Side-chain changes in a minibinder against a Nudix hydrolase domain

The target is a Nudix hydrolase domain-containing protein from Actinomycetes.

Target sequence: MFALPEIPVSAGAILFDERGRLLVLKPTYKSGWTLPGGVMEADGETPWEACRREVAEETGIEVSTGRLACVDTRPAKKGAKLGLRFLFDCGTLSAEQVAGIRLQEYEISEHRFVSVPGALELLRPPVRRRVKKALKSDSCVYLENGRRVSGVTR

Starting binder sequence: GEIRTYKFSADGFEIEVEAESEKVTEDMAKEMADGLIKVLVKNGITSDSEVEVEPPEDDDELSVYVTTPDGKVYDVSVMLVNGEPKAQLFEADQ

Computed backbone of the complex, before any changes:
């Protein structure tokens, strides 16, 4: 009679080098580039915990702080389930952190630090839209499919 | 800004772009629609596919979902770079 929705959640990280370039990753299992991050596990993990875990697993980087830059959705259409996406701005990595990057080679074939305009050209469209809006605001933005929603104010 | 709907047809596709006319001119919309159709044809996507063009939020990009008759979904982006369309096609993130 009563059913709770089951909604996949993922979390991603915005990370810069000391020159202001954005970290992007090339997954082995799909085309295009993405941010560090991934799906929240169904064992009580929070979105922030998922962000930190995925960054550490994929790159070896240990992040300790981040600003929630964006909450976005993926629409329940085109055969996909509704999903939630958290995006954390984790700031600037030290040169030592960058030099120590070790990729999880089963899932990530390459990493790059790319200027923000260049990164936007590389990222998949939903991620591109999300990042573009997150970087234009100092406060958390709410999006649906990477787009601003009429009636939801800043 | 005044909202206009620009309509284009080529290779069996019919493309509608709804945009603020002060931000996206008919010529810009045409270049992006032409770029869209070219990338669809290049990738073997037939005109019996469903093409959903989302209104541009920026004046230099179209965001498009394409669903082929066999149910495959693609994310397509068409950007104008120095007036030239640059199109990218991805399988939709599932």
């Amino acid at each position: 009679m009563f059913a709770l929705p089951e909604i996949p959640v993922s979390a991603g990280a915005i990370l810069f080098d000391e020159r202001g370039r954005l970290l992007v990753l090339k997954p082995t299992y799909k085309s295009g580039w993405t941010l560090p991050g991934g799906v929240m596990e169904a064992d009580g993990e929070t979105p922030w915990e998922a962000c930190r875990r995925e960054v550490a697993e994929e790159t070896g980087i240990e992040v300790s702080t981040g600003r929630l830059a964006c909450v976005d959705t993926r629409p329940a259409k085109k055969g996909a389930k509704l999903g939630l996406r958290f995006l954390f701005d984790c700031g600037t990595l030290s040169a030592e952190q960058v030099a120590g990057i070790r990729l999880q080679e089963y899932e990530i074939s390459e990493h790059r630090f790319v200027s923000v305009p260049g990164a936007l050209e590389l990222l998949r469209p939903p991620v591109r839209r999300r990042v573009k809006k997150a970087l234009k605001s100092d406060s958390c933005v709410y999006l649906e499919n990477g787009r601003r929603v009429s009636g939801v104010t800043r | 800004g005044e909202i206009r709907t620009y309509k284009f047809s080529a290779d069996g596709f019919e493309i509608e772009v709804e945009a603020e006319s002060e931000k996206v001119t008919e010529d810009m919309a045409k270049e992006m629609a032409d770029g869209l159709i070219k990338v669809l044809v290049k990738n073997g996507i037939t005109s019996d596919s469903e093409v959903e063009v989302e209104p541009p939020e920026d004046d230099d990009e179209l965001s498009v979902y394409v669903t082929t008759p066999d149910g495959k979904v693609y994310d397509v982006s068409v950007m104008l770079v120095n007036g030239e369309p640059k199109a990218q096609l991805f399988e939709a993130d599932q």

All structures and outcomes here are computed predictions, and none has been tested at the bench.

The first variant of the starting binder, p.Gln94Asp, is expected to leave affinity about the same. The binder's C-terminal Gln94 only grazes target Gly79 and Ala80, whereas Asp forms a salt bridge with target Lys30. Salt bridges also appear to target Lys132 and Lys136, and one to Lys78 disappears, with no net benefit. The starting design remains the template, meaning the best design so far, on which each variant is built.

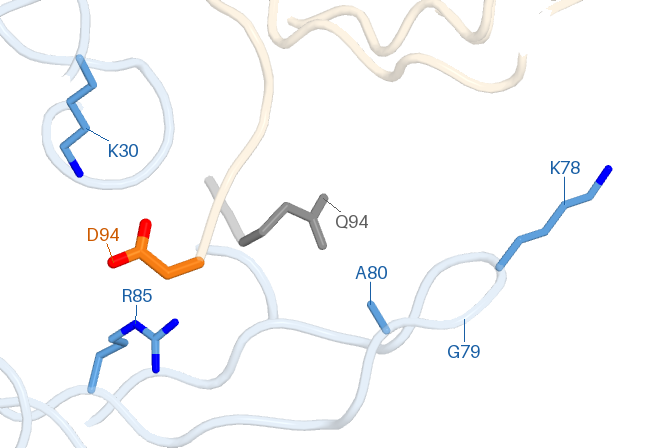
The p.Gln94Asp site, with the old side chain in gray, the new one in orange, and target residues including Lys30, Gly79 and Ala80 in blue. The close-ups each come from a single predicted structure, whose polar contacts are dashed; the text counts only contacts that most of the models share.

The change p.Glu52Trp is expected to hurt. In the binder's third strand, Glu52 pairs with target Lys77 and Lys78. With Trp there, the binder cannot be placed reliably, so there are no new contacts to inspect. A bulky, neutral ring is probably a poor substitute for a carboxylate beside these lysines.

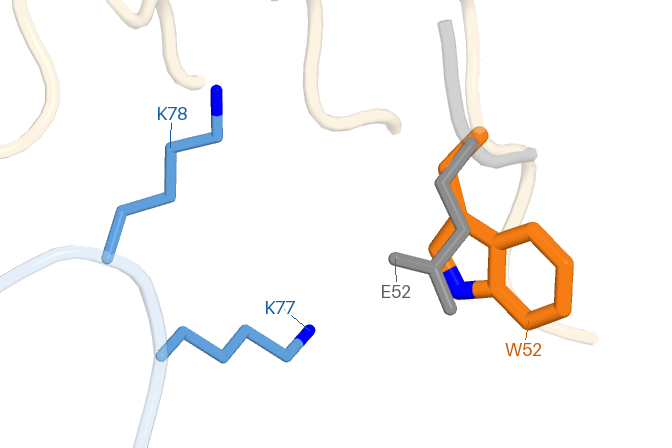
Binder change p.Glu52Trp beside target Lys77 and Lys78.

With p.Ala92Glu, little difference in affinity is expected. Binder Ala92 lies in a loop, in marginal contact with target Arg124. An acid might seem a natural partner for that arginine, but the modelled complex is too uncertain to show whether they pair. The template keeps Ala.

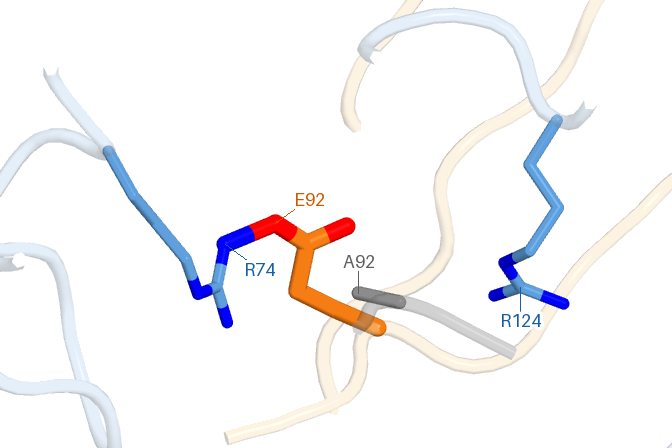
Binder change p.Ala92Glu with target Arg74 and Arg124.

The variant p.Met79Ile is expected to be neutral. On the binder's fifth strand, Met79 rests against target Arg128. The branched Ile leans on target Glu121 instead, while binder Glu61 gains a salt bridge to target Arg129. Either hydrophobic side chain appears acceptable, and Met stays.

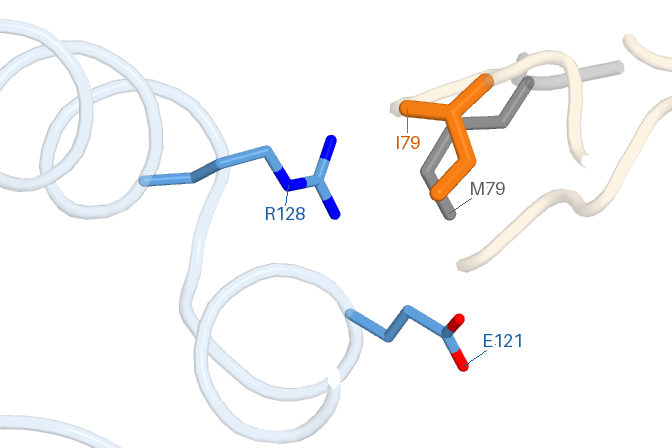
A close view of p.Met79Ile with target Glu121 and Arg128.

At the same position, p.Met79Asp is expected to reduce affinity. Although the binder's Met79 lies against target Arg128, offering that arginine an acid yields no dependable complex. Since Ile is tolerated, the position may need nonpolar bulk or a residue comfortable in a strand, and Asp offers neither.

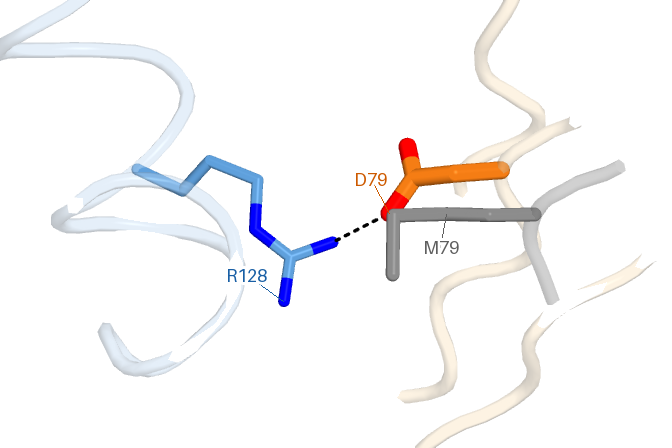
Binder change p.Met79Asp next to target Arg128.

The pair p.Glu54Asp + p.Ala92Lys is expected to hurt. In the template, loop residue Glu54 hydrogen-bonds to target Asn145 and forms a salt bridge with Arg147, while binder Ala92 brushes target Arg124. The variant's binding mode is unresolved. The shorter acid may fall short of its partners, or Lys may repel the nearby arginine, but the two effects cannot be separated.

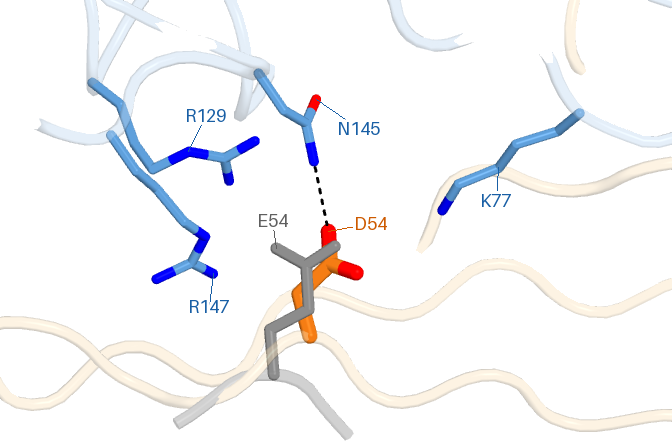
The p.Glu54Asp site with target Lys77, Arg129, Asn145 and Arg147.

Introducing p.Gln88Trp is expected to reduce affinity. From the binder's sixth strand, Gln88 hydrogen-bonds to target Arg128 and to the backbone of target Glu121. No trustworthy arrangement emerges with Trp. An amide can both donate and accept hydrogen bonds, a double role that the much larger indole probably cannot fill.

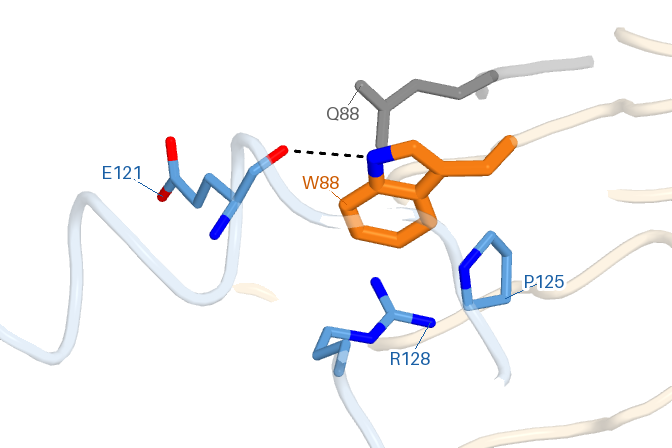
Binder change p.Gln88Trp among target Glu121, Pro125 and Arg128.

The change p.Glu57Asp is expected to neither help nor hurt. In this binder loop, both acids form a salt bridge with target Lys133, lie against Arg147 and hydrogen-bond to the backbone of Arg148. The loop seems to absorb the loss of a methylene group, and the template is unchanged.

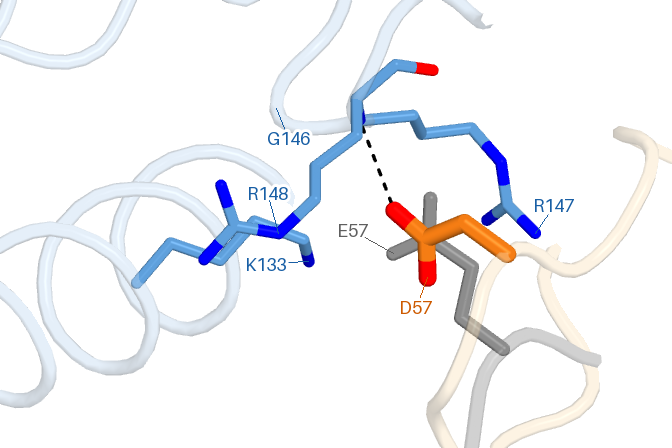
The p.Glu57Asp site with target Lys133, Arg147 and Arg148.

For p.Glu57Leu, predicted affinity stays about level. Leu gives up the salt bridge and hydrogen bond of binder Glu57 and only skims target Arg147. Backbone-mediated hydrogen bonds from binder Pro55, Gln88 and Glu91 to the target also go. The contacts do not explain why these losses cost so little. Glu57 is retained.

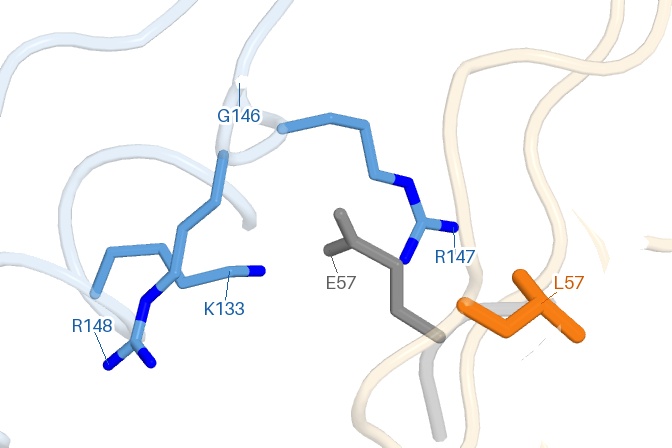
Binder change p.Glu57Leu near target Lys133, Gly146, Arg147 and Arg148.

Together, p.Tyr65Ser + p.Val73Gln are expected to make little difference. Tyr65, on the binder's fourth strand, hydrogen-bonds to target Arg74 and Asn145 and lies against Lys77, while Val73, on its fifth, contacts target Lys78. Ser hardly reaches Lys77, Gln finds no lasting partner, and binder Glu52 loses its bridge to Lys78. The original contacts look dispensable, though removing them gains nothing and the template stands.

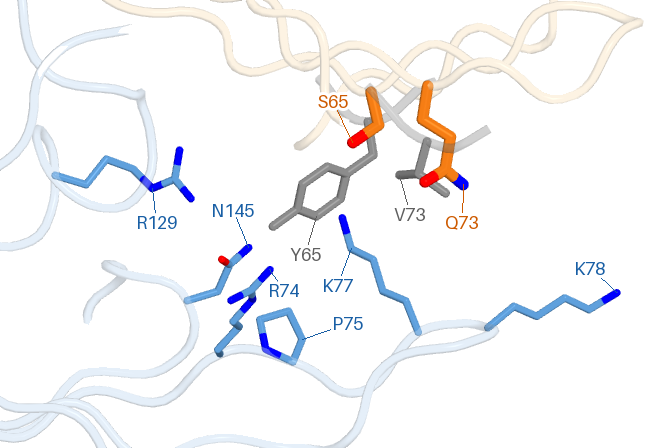
Binder changes p.Tyr65Ser + p.Val73Gln with target Arg74, Lys77, Lys78 and Asn145.

The variant p.Ser77Glu is expected to hurt. Ser77, on the binder's fifth strand, sits against target Pro125 and hydrogen-bonds to Arg128 in the same helix. With Glu, the binder finds no convincing position. The likely problem is space, since a longer side chain could crowd the helix even though its charge complements the arginine.

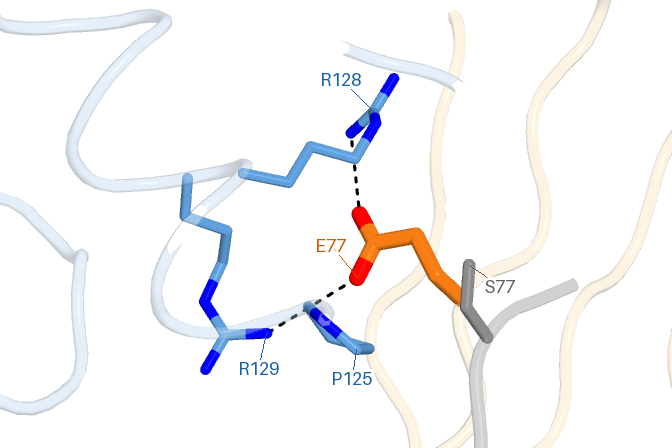
A close view of p.Ser77Glu with target Pro125, Arg128 and Arg129.

Combining p.Tyr65Glu + p.Val73Asn is expected to leave affinity much as it is. Binder Glu65 keeps the tyrosine's hydrogen bond to target Asn145, drops the one to Arg74 and forms a salt bridge with Lys77. Binder Asn73 makes only glancing contact with target Lys78, which again loses its bridge to binder Glu52. The gains and losses may cancel, and neither change is kept.

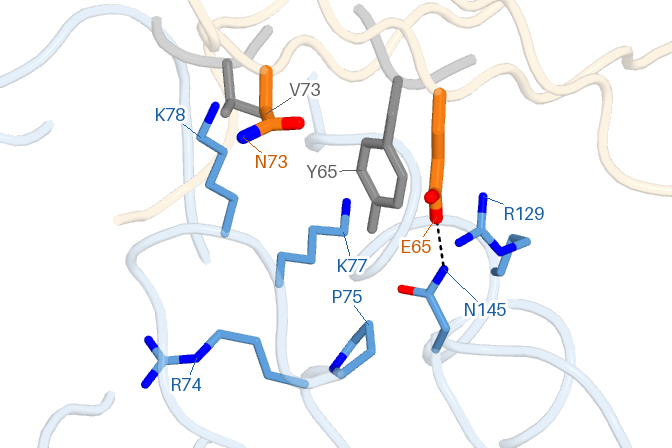
Binder changes p.Tyr65Glu + p.Val73Asn beside target Arg74, Lys77, Lys78 and Asn145.

The change p.Ser63Asn is expected to enhance affinity. On the binder's fourth strand, Ser63 hydrogen-bonds to target Arg129. Asn preserves that bond and also nestles against the arginine, which suggests that a modestly larger polar side chain fills spare room beside the target helix. This variant becomes the template.

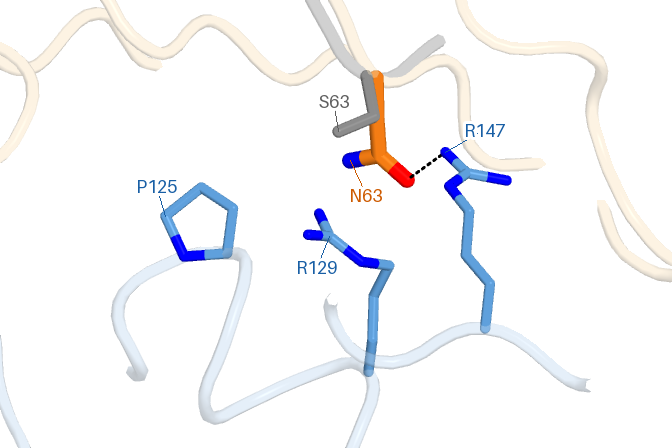
The p.Ser63Asn site with target Pro125, Arg129 and Arg147.

On that template, p.Phe90His + p.Asp93Gln is expected to reduce affinity sharply. Phe90, on the binder's sixth strand, covers target Ser31, Gly32, Arg124 and Pro125, and binder loop residue Asp93 now pairs with Arg124. The variant gives no reliable complex. A smaller, more polar ring and a lost negative charge could both loosen the hold around that arginine, but their shares are unknown.

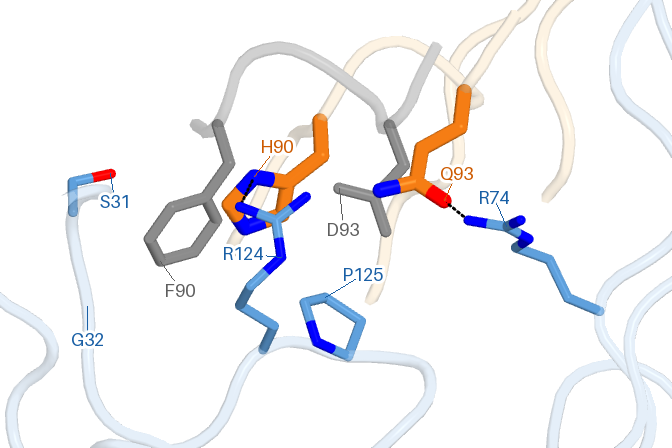
Binder changes p.Phe90His + p.Asp93Gln with target Ser31, Gly32, Arg124 and Pro125.

The combination p.Asp58Glu + p.Phe90Tyr is expected to hurt. Binder loop residue 58 trades a salt bridge with target Arg148 for one with Lys136 and contact with Lys132. Tyr covers the same target patch as Phe, but binder Asp75 loses contact with target Pro125. Either the added hydroxyl or the redirected acid could be responsible, and both are dropped.

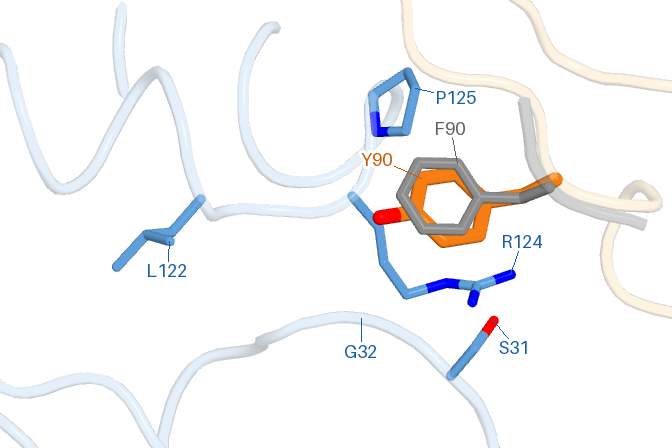
The p.Phe90Tyr site with target Ser31, Gly32, Leu122, Arg124 and Pro125.

Making p.Glu54Leu is expected to help. In the current template, Glu54 both lies along target Arg147 and forms a salt bridge with it. Leu keeps only the packing. Arginine has an aliphatic stem and a flat face that can suit a nonpolar neighbour, and an exposed salt bridge may barely repay the cost of shedding water. Leu54 joins Asn63 in the template.

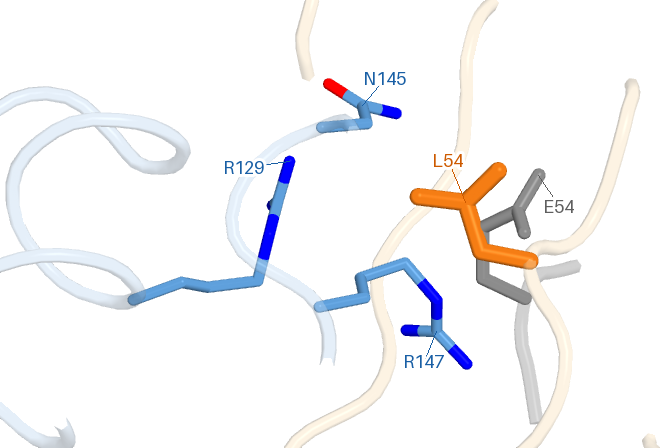
Binder change p.Glu54Leu with target Arg129, Asn145 and Arg147.

The variant p.Phe90Arg is expected to reduce affinity. Where binder Phe90 spans target Ser31, Gly32, Arg124 and Pro125, Arg touches only Arg124. Binder Asn63, Tyr65 and Gln88 also lose interactions, although Asp75 gains a bridge to target Arg129 and binder Val81 meets target Glu121. As a lone change, it argues that this patch prefers a neutral ring to a flexible cation, and Phe stays.

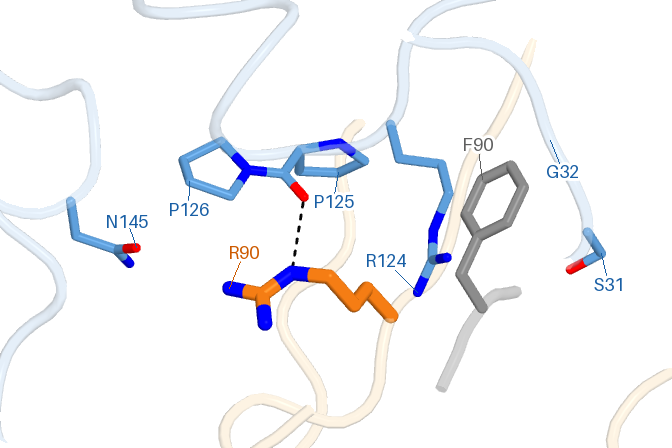
A close view of p.Phe90Arg with target Ser31, Gly32, Arg124 and Pro125.

The pair p.Asp60Asn + p.Val73Asn is expected to enhance affinity greatly. Binder loop residue Asp60 just reaches target Lys132, and Asn60 has no persistent partner. Binder Val73 has none in this template, whereas Asn73 hydrogen-bonds to the backbone of target Lys78. The backbone of binder Pro69 also bonds to that lysine, and binder Glu50 pairs with target Lys77. Meanwhile, binder Tyr65 lets go of target Asn145, and binder Glu57 loses its bond to the target's Arg148 backbone.

A closer fit to the lysine-bearing target loop is a plausible explanation, but neither change is tested alone, and Asn73 brings no gain when paired with Glu65 on the starting binder. Both changes are carried forward.

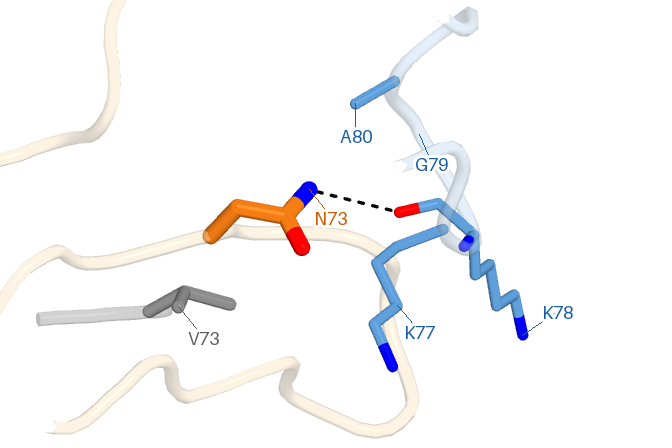
The p.Val73Asn site with target Lys77, Lys78, Gly79 and Ala80.

The best design overall is p.Glu54Leu + p.Asp60Asn + p.Ser63Asn + p.Val73Asn. It is expected to bind far better than the starting design, and its interface is predicted with confidence.

Final binder sequence: GEIRTYKFSADGFEIEVEAESEKVTEDMAKEMADGLIKVLVKNGITSDSEVEVLPPEDDNELNVYVTTPDGKNYDVSVMLVNGEPKAQLFEADQ

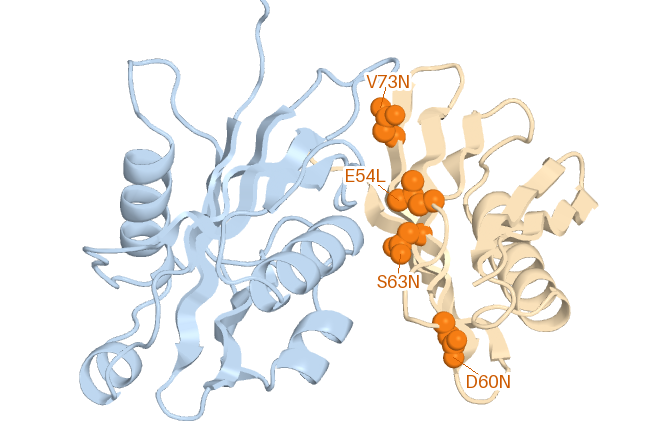
The whole final complex, with the target in pale blue, the binder in pale orange and side chains that differ from the start as orange spheres.

Against this arginine- and lysine-rich surface, the predictions favor an acidic binder whose strands fit closely around the target stretch from Arg124 to Arg129. On the binder, that means Phe at 90 over target Ser31, Gly32, Arg124 and Pro125, a small polar Ser at 77 beside target Pro125 and Arg128, and Asn at 63 against target Arg129. They also favor Leu at binder position 54 along target Arg147, and the binder pair Asn60 and Asn73, with the latter reaching the backbone of target Lys78.

Binder acids complete the modelled interface: Glu50 and Glu52 meet target Lys77, Glu57 meets target Lys133 and Arg147, Asp59 meets target Lys132, Glu61 meets target Arg128, Asp75 meets target Arg74, and Asp93 meets target Lys30 and Arg124. Binder positions 57, 65 and 94 look tolerant, at least in the starting design.

The predictions disfavor Trp at binder positions 52 and 88, Glu at 77, Asp at 79 and Arg at 90, with His and Tyr at 90 suspect from paired changes. No variant that adds an acid is expected to help, so the predictions favor improving packing and hydrogen bonding over piling on more negative charge.